Engineer: The target is a bacterial inner membrane protein, and the binder is a 69-residue minibinder.

Target sequence: MFKIAIGGQLNKNEIQDCLIKYGAGKITSDIFTDMDAAMKVKNGSFDYYVGACQSGAGGALAMAYALIGRDKCATIANALAQPSEANISQLIDQGKKAFGFTNDRVENSVKALCTVLLAEK

Starting binder: SDEELELTVPELEAVMRVLAGQSAELQRAFEGLERMSDEEFEQFLEKARNASGSMALLARVMKAWRARN

Modelled complex:
Amino acid sequence: MFKIAIGGQLNKNEIQDCLIKYGAGKITSDIFTDMDAAMKVKNGSFDYYVGACQSGAGGALAMAYALIGRDKCATIANALAQPSEANISQLIDQGKKAFGFTNDRVENSVKALCTVLLAEK
Amino acid sequence: SDEELELTVPELEAVMRVLAGQSAELQRAFEGLERMSDEEFEQFLEKARNASGSMALLARVMKAWRARN
């Protein structure tokens, strides 16, 4: 069972709907402000932070950078690049805890993240 | 109730920079708040309870920062 804190700037209900759709009953989520979501991951209450923004200019991850640490954050999709399950798997293996993507990539990003999380044993 | 944030001074400063970067209004508010006396700041806190979510958050973070400095 994975607990995902939803922050970022945009599309929070859509992100939650996609986590339910692709989470196979093994992924739960709650919606927060970006600051509160980052705090929940920082203090260990939630496993991962996800968030969307309109551009890749850091709006999705700004609070996660500040509170979780830049070394634990990654952009997994933007207007120029679709998400990759292989890349997400590597990022999780590296200890990444916070994932950002642009609002035009929400469903694909969440689907790919869920696929990787559900494959973990 | 509003509890004091459990953040270090560097973390509070980082959060303030993120908030101030969100708009020119928040940047100017941050600069003004930094210069306020404690009395002026307390008056601002009362007014900020009716402000936007980001302004209210900036005030809360600044309050925590001032309590540690």

Where does it sit?

Analyst: On a largely nonpolar, helical patch formed by target M35, M39, A62, M63, A66 and L67, with charged K42 alongside. All structures and outcomes here are computed predictions, plausible but never measured. Each candidate makes swaps in the reference, the best binder so far.

Engineer: Binder M16 and E31, in helix 1, have no steady target contact. Is binding increased, decreased or unchanged by M16→L + E31→A?

Analyst: About unchanged, by prediction, so the reference stays. The candidate's placement is uncertain, but neither position has an obvious contact to lose.

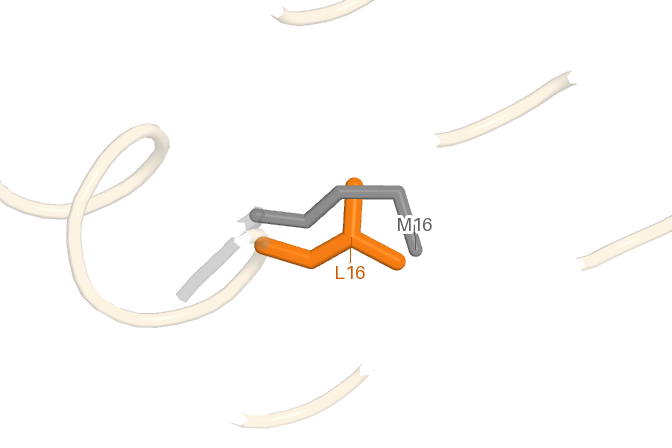
M16→L, with the old side chain gray and the new orange; target residues, blue elsewhere, are too distant to draw. These views use one predicted model apiece and draw its polar contacts as dashes; the text counts only contacts that most of the models share.

Engineer: A14 in helix 1 rests on target A66, and L57 in helix 2 on target M35. Does A14→D + L57→Y leave affinity intact?

Analyst: No, predicted affinity drops. No reliable pose emerges; a charge beside nonpolar A66 or a bulky ring against M35 could be responsible.

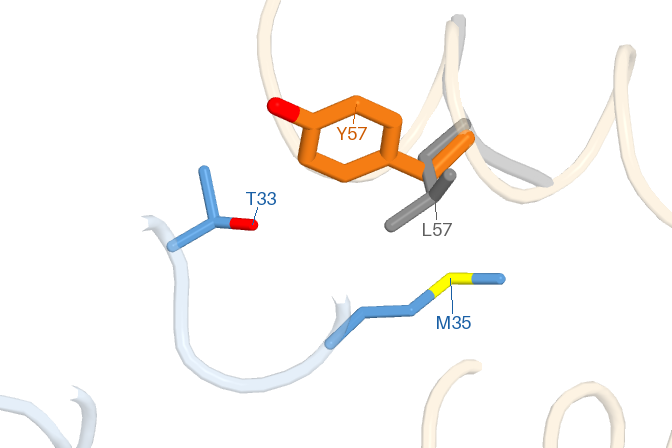
L57→Y overlaid on the reference pose, with target T33 and M35.

Engineer: Loop residue L7 touches target M39, K42 and L67, while binder A14 meets target A66. How do you rate L7→I + A14→L?

Analyst: Neutral, most likely, so it isn't kept. In the model, I7 retains target M39 and L67 but loses K42, L14 still meets A66, and binder E3 gains a salt bridge to target K40. Both swaps preserve nonpolar character, which may explain the tolerance.

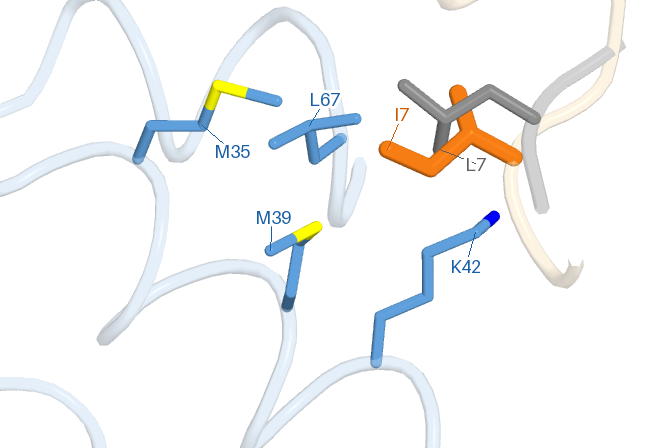
L7→I with target M35, M39, K42 and L67.

Engineer: In helix 1, E11 forms a salt bridge with target K42, and V18 lies against target A62 and M63. Imagine E11→L + V18→M. How would affinity compare?

Analyst: It is predicted to be lower than the reference's, with no dependable pose. Leucine cannot pair with lysine's charge, and methionine may be too long, but their effects can't be separated.

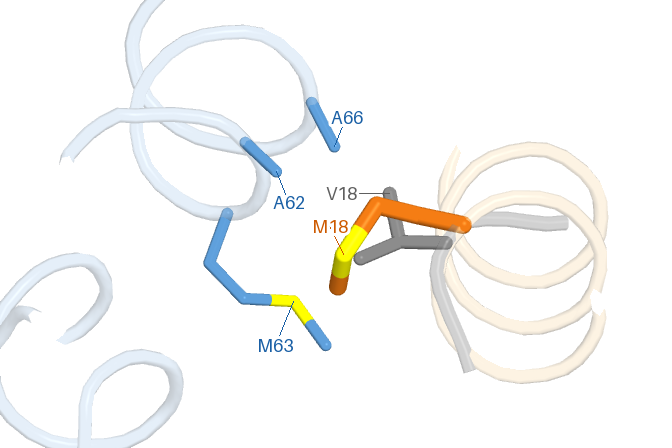
V18→M overlaid on the reference pose, with target A62, M63 and A66.

Engineer: Loop residue L5 touches target M35; its neighbour E4 and helix 2's W65 have no steady contact. If built, would E4→W + L5→D + W65→H beat the reference?

Analyst: Most likely yes, the model says, and it becomes the reference. W4 now lies on target M35, while D5 and H65 make no lasting contact. The broad ring may take over leucine's job, though no swap is isolated.

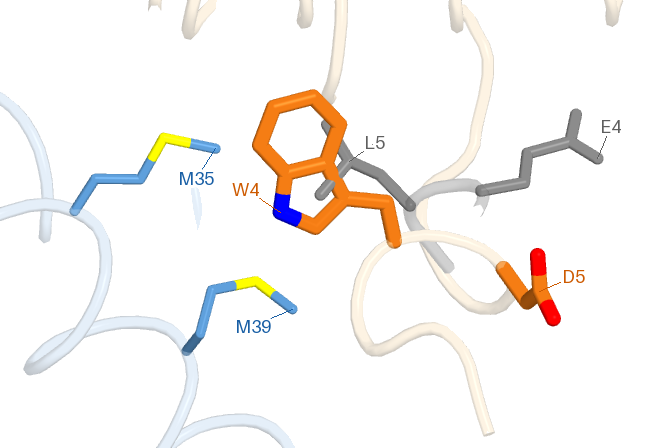
E4→W + L5→D with target M35 and M39, the old binder overlaid on the new pose.

Engineer: W4 covers target M35, and V15 in helix 1 contacts target M35, M63 and L67. How does W4→I + V15→F affect the thermodynamic favourability of binding?

Analyst: It goes down sharply in the prediction, and the pose is unresolved. Phenylalanine may overcrowd valine's space, and removing the tryptophan could contribute.

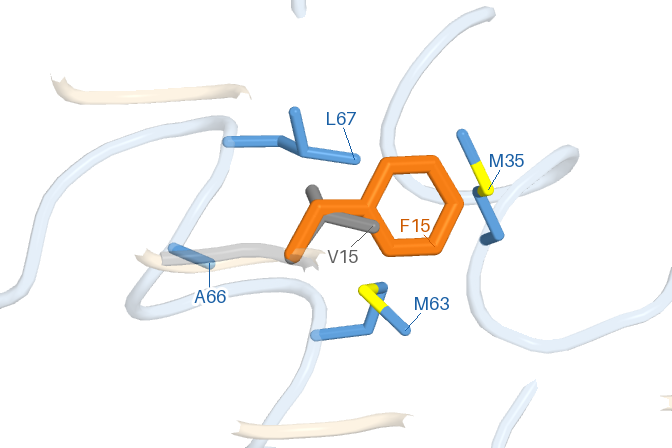
V15→F overlaid on the reference pose, with target M35, M63, A66 and L67.

Engineer: L7 sits against target M39, K42 and L67, and binder E11 pairs with that K42. Classify the effect of L7→S + E11→I on binding.

Analyst: Greatly decreased, by prediction. There is no trustworthy pose, but giving up both nonpolar packing and a salt bridge is a plausible cause.

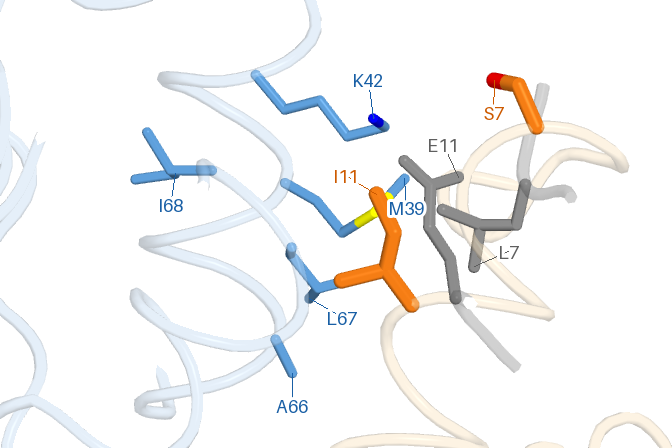
L7→S + E11→I overlaid on the reference pose, with target M39, K42 and L67.

Engineer: G53 in helix 2 has no steady target contact. Does G53→E leave affinity intact?

Analyst: No, predicted affinity actually rises a great deal, making this the reference. E53 only grazes target T33, but binder E3 and Q22 gain hydrogen bonds to target N43 and D34 respectively, and W4 reaches target M39. Replacing flexible glycine may steady the helix; the direct contact explains little.

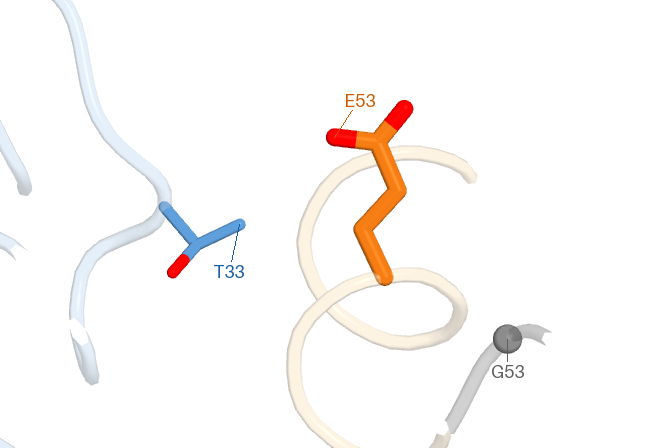
G53→E with target T33.

Engineer: W4 now touches target M35, D36 and M39, and binder L57 touches the first two. Rate W4→E + L57→Q.

Analyst: Beneficial, most likely, in the prediction, and both are carried forward. Q57 keeps that packing and adds hydrogen bonds to target T33 and D36. E4 merely brushes target M39 and N43, and binder E3 loses its contacts with them. Glutamine's amide may suit this polar rim enough to offset the losses.

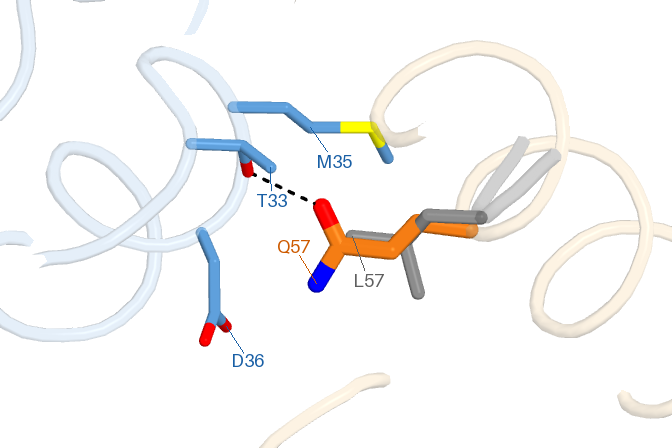
L57→Q with target T33, M35 and D36.

Engineer: Q22 in helix 1 hydrogen-bonds to target D34. K47 in helix 2 leans on target Q9 and hydrogen-bonds to target Q54. How would a version with Q22→K + K47→S compare?

Analyst: Its expected affinity is far below the reference's. K22 forms a salt bridge with D34, but S47 hardly reaches target Q9 and L10. Binder Q43 and N50 also lose their hydrogen bonds to target Q54 and D34, respectively. A new charge pair apparently cannot replace that network.

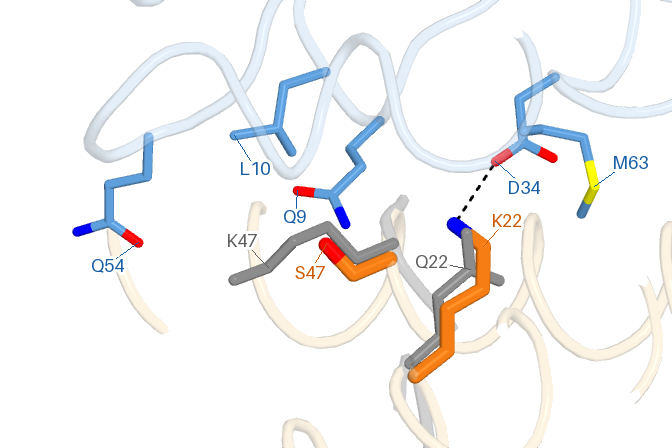
Q22→K + K47→S with target Q9, L10, D34 and Q54.

Engineer: E11 pairs with target K42 and touches L67. Helix 1's E25 hydrogen-bonds to target Q9, and helix 2's E46 touches target L10 and bonds to N11's backbone. Would E11→D + E25→Q + E46→V beat the reference?

Analyst: Probably not; it is predicted to fall far short. D11 and Q25 keep their contacts, and V46 still meets L10, but the backbone hydrogen bond disappears. That loss may matter, as may aspartate's and valine's weaker preference for helices.

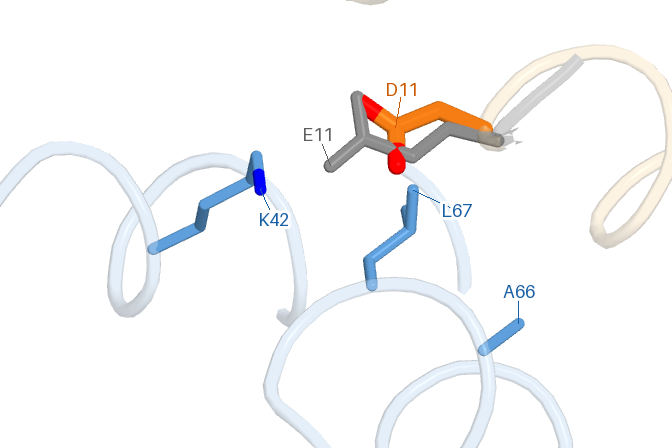
E11→D with target K42, A66 and L67.

Engineer: Q22 hydrogen-bonds to target D34, helix 2's N50 bonds to target K12 and to D34's side chain and backbone, and E53 grazes target T33. What does Q22→N + N50→Q + E53→A do to the favourability of binding?

Analyst: Computed favourability goes down steeply, with no clear pose. Hydrogen bonds need precise distances, so shortening one amide and lengthening the other could break them. The alanine's share is unknown.

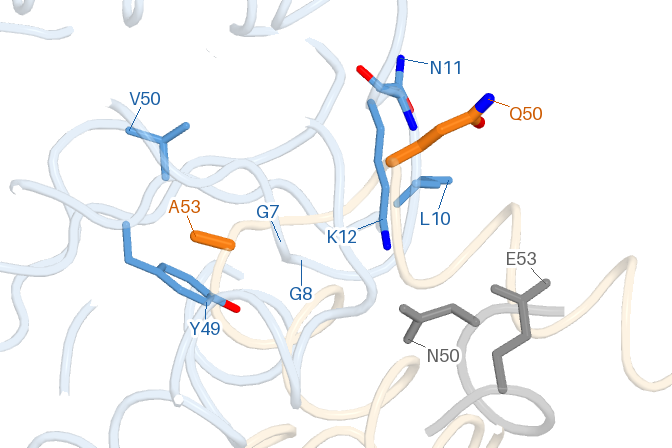
N50→Q + E53→A overlaid on the reference pose, with target G8, L10, N11 and K12.

Engineer: V18 rests on target A62 and M63. Classify the effect of V18→K alone.

Analyst: Predicted binding is greatly decreased. The model cannot place this candidate reliably, but a long, charged side chain probably fits poorly on a nonpolar patch, where it would shed water without compensation.

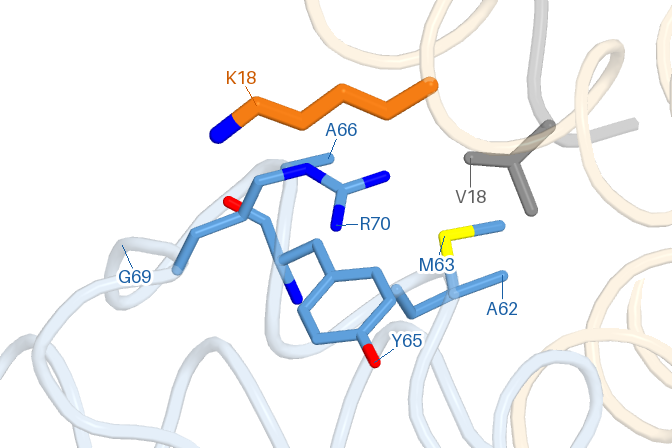
V18→K overlaid on the reference pose, with target A62, M63 and A66.

Engineer: Loop residue D5 now touches target M39, V15 meets target M35, M63 and L67, and V18 meets target A62 and M63. Does affinity survive D5→I + V15→L + V18→Y intact?

Analyst: No, modelled affinity drops heavily, and the new contacts are uncertain. Larger side chains at 15 and 18 may hold helix 1 off the target, though I5 could contribute.

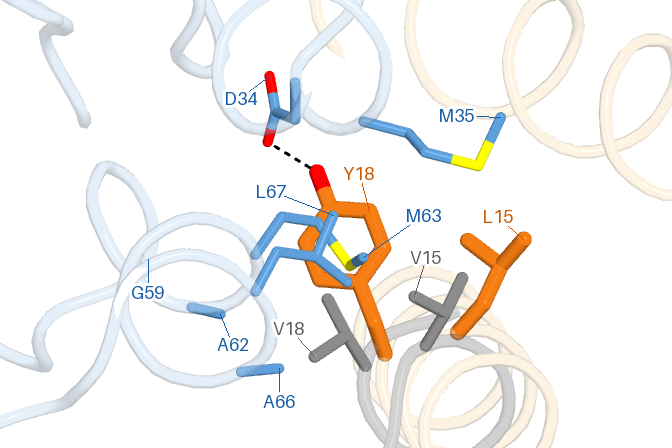
V15→L + V18→Y with target M35, A62, M63 and L67.

Engineer: Q27 in helix 1 has no steady contact. Q43 in helix 2 touches target L10 and Q54, hydrogen-bonding to the latter. Rate Q27→K + Q43→Y.

Analyst: Most likely beneficial, by prediction, and it becomes the reference. Y43 lies against L10 and Q54 without the hydrogen bond, and K27 stays unengaged. Binder V61 picks up target M35, while Q57 loses its contacts with target T33 and D36. The ring may pack better, but the contacts don't clearly explain the gain.

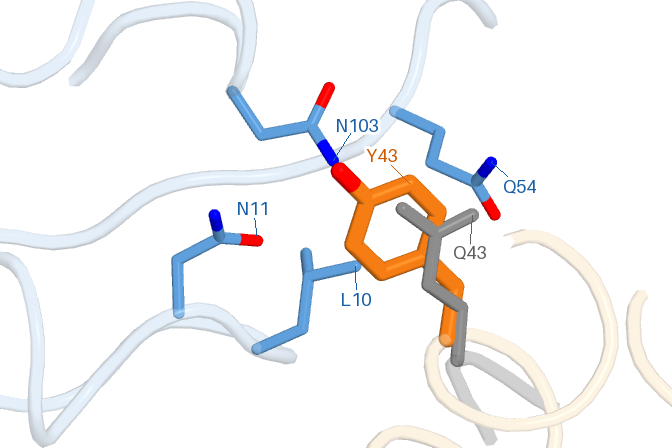
Q43→Y with target L10, N11, Q54 and N103.

Engineer: E25 hydrogen-bonds to target Q9, E46 touches target L10 and bonds to N11's backbone, and Q57 rests on target M35. Imagine E25→D + E46→F + Q57→R. How does it compare?

Analyst: Predicted affinity is much lower than the reference's. R57 gains a salt bridge to target D36 and touches M35 and M39, but D25 loses contact and F46 only skims target Q9 and L10. The lost hydrogen bonds to that target loop plausibly outweigh the new pairing.

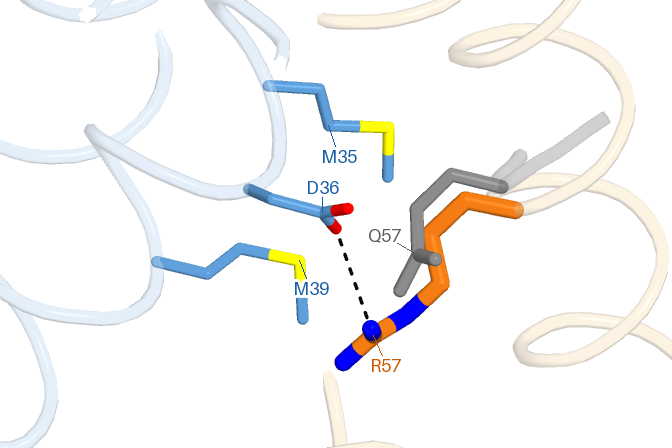
Q57→R with target M35, D36 and M39.

Engineer: Which design comes out best overall?

Analyst: The one carrying L5→D + Q27→K + Q43→Y + G53→E + L57→Q + W65→H, with position 4 back at glutamate. It is predicted to bind far better than the start, with a confidently modelled interface.

Final binder: SDEEDELTVPELEAVMRVLAGQSAELKRAFEGLERMSDEEFEYFLEKARNASESMAQLARVMKAHRARN

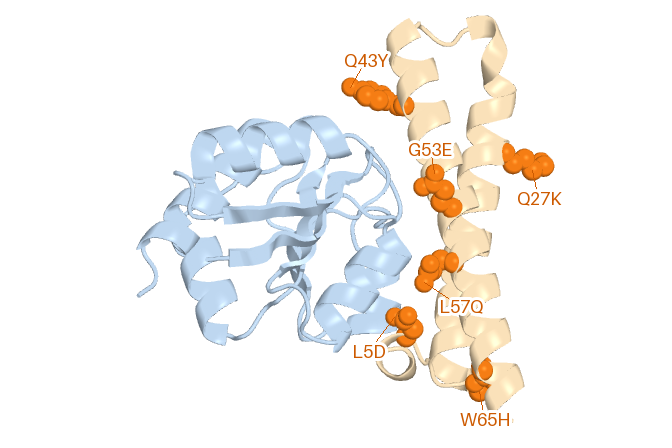
The final complex, target pale blue and binder pale orange, with side chains that differ from the start as orange spheres.

Engineer: What does this target want from a binder?

Analyst: The predictions favor compact nonpolar side chains on its helical patch: binder A14, V15 and V18 against target M35, A62, M63, A66 and L67. Binder L19, L58 and V61 extend that packing, position 7 appears to accept leucine or isoleucine, and E11 pairs with target K42.

Beside that patch, they favor polar side chains of suitable reach: Q22, N50 and S54 for target D34, E25 for target Q9, E46 for target N11's backbone, and K47 for target Q54. Glutamate over glycine at 53 is the only gain shown in isolation; glutamine at 57 and tyrosine at 43 each arrive with another swap.

They disfavor lysine at 18 and, less certainly because those swaps come in groups, extra bulk at 15 or 18, serine at 7, aspartate at 14, and nonpolar residues at 11 or 46. They also favor keeping the hydrogen bonds around target Q9, N11 and D34 over trading them for a new salt bridge.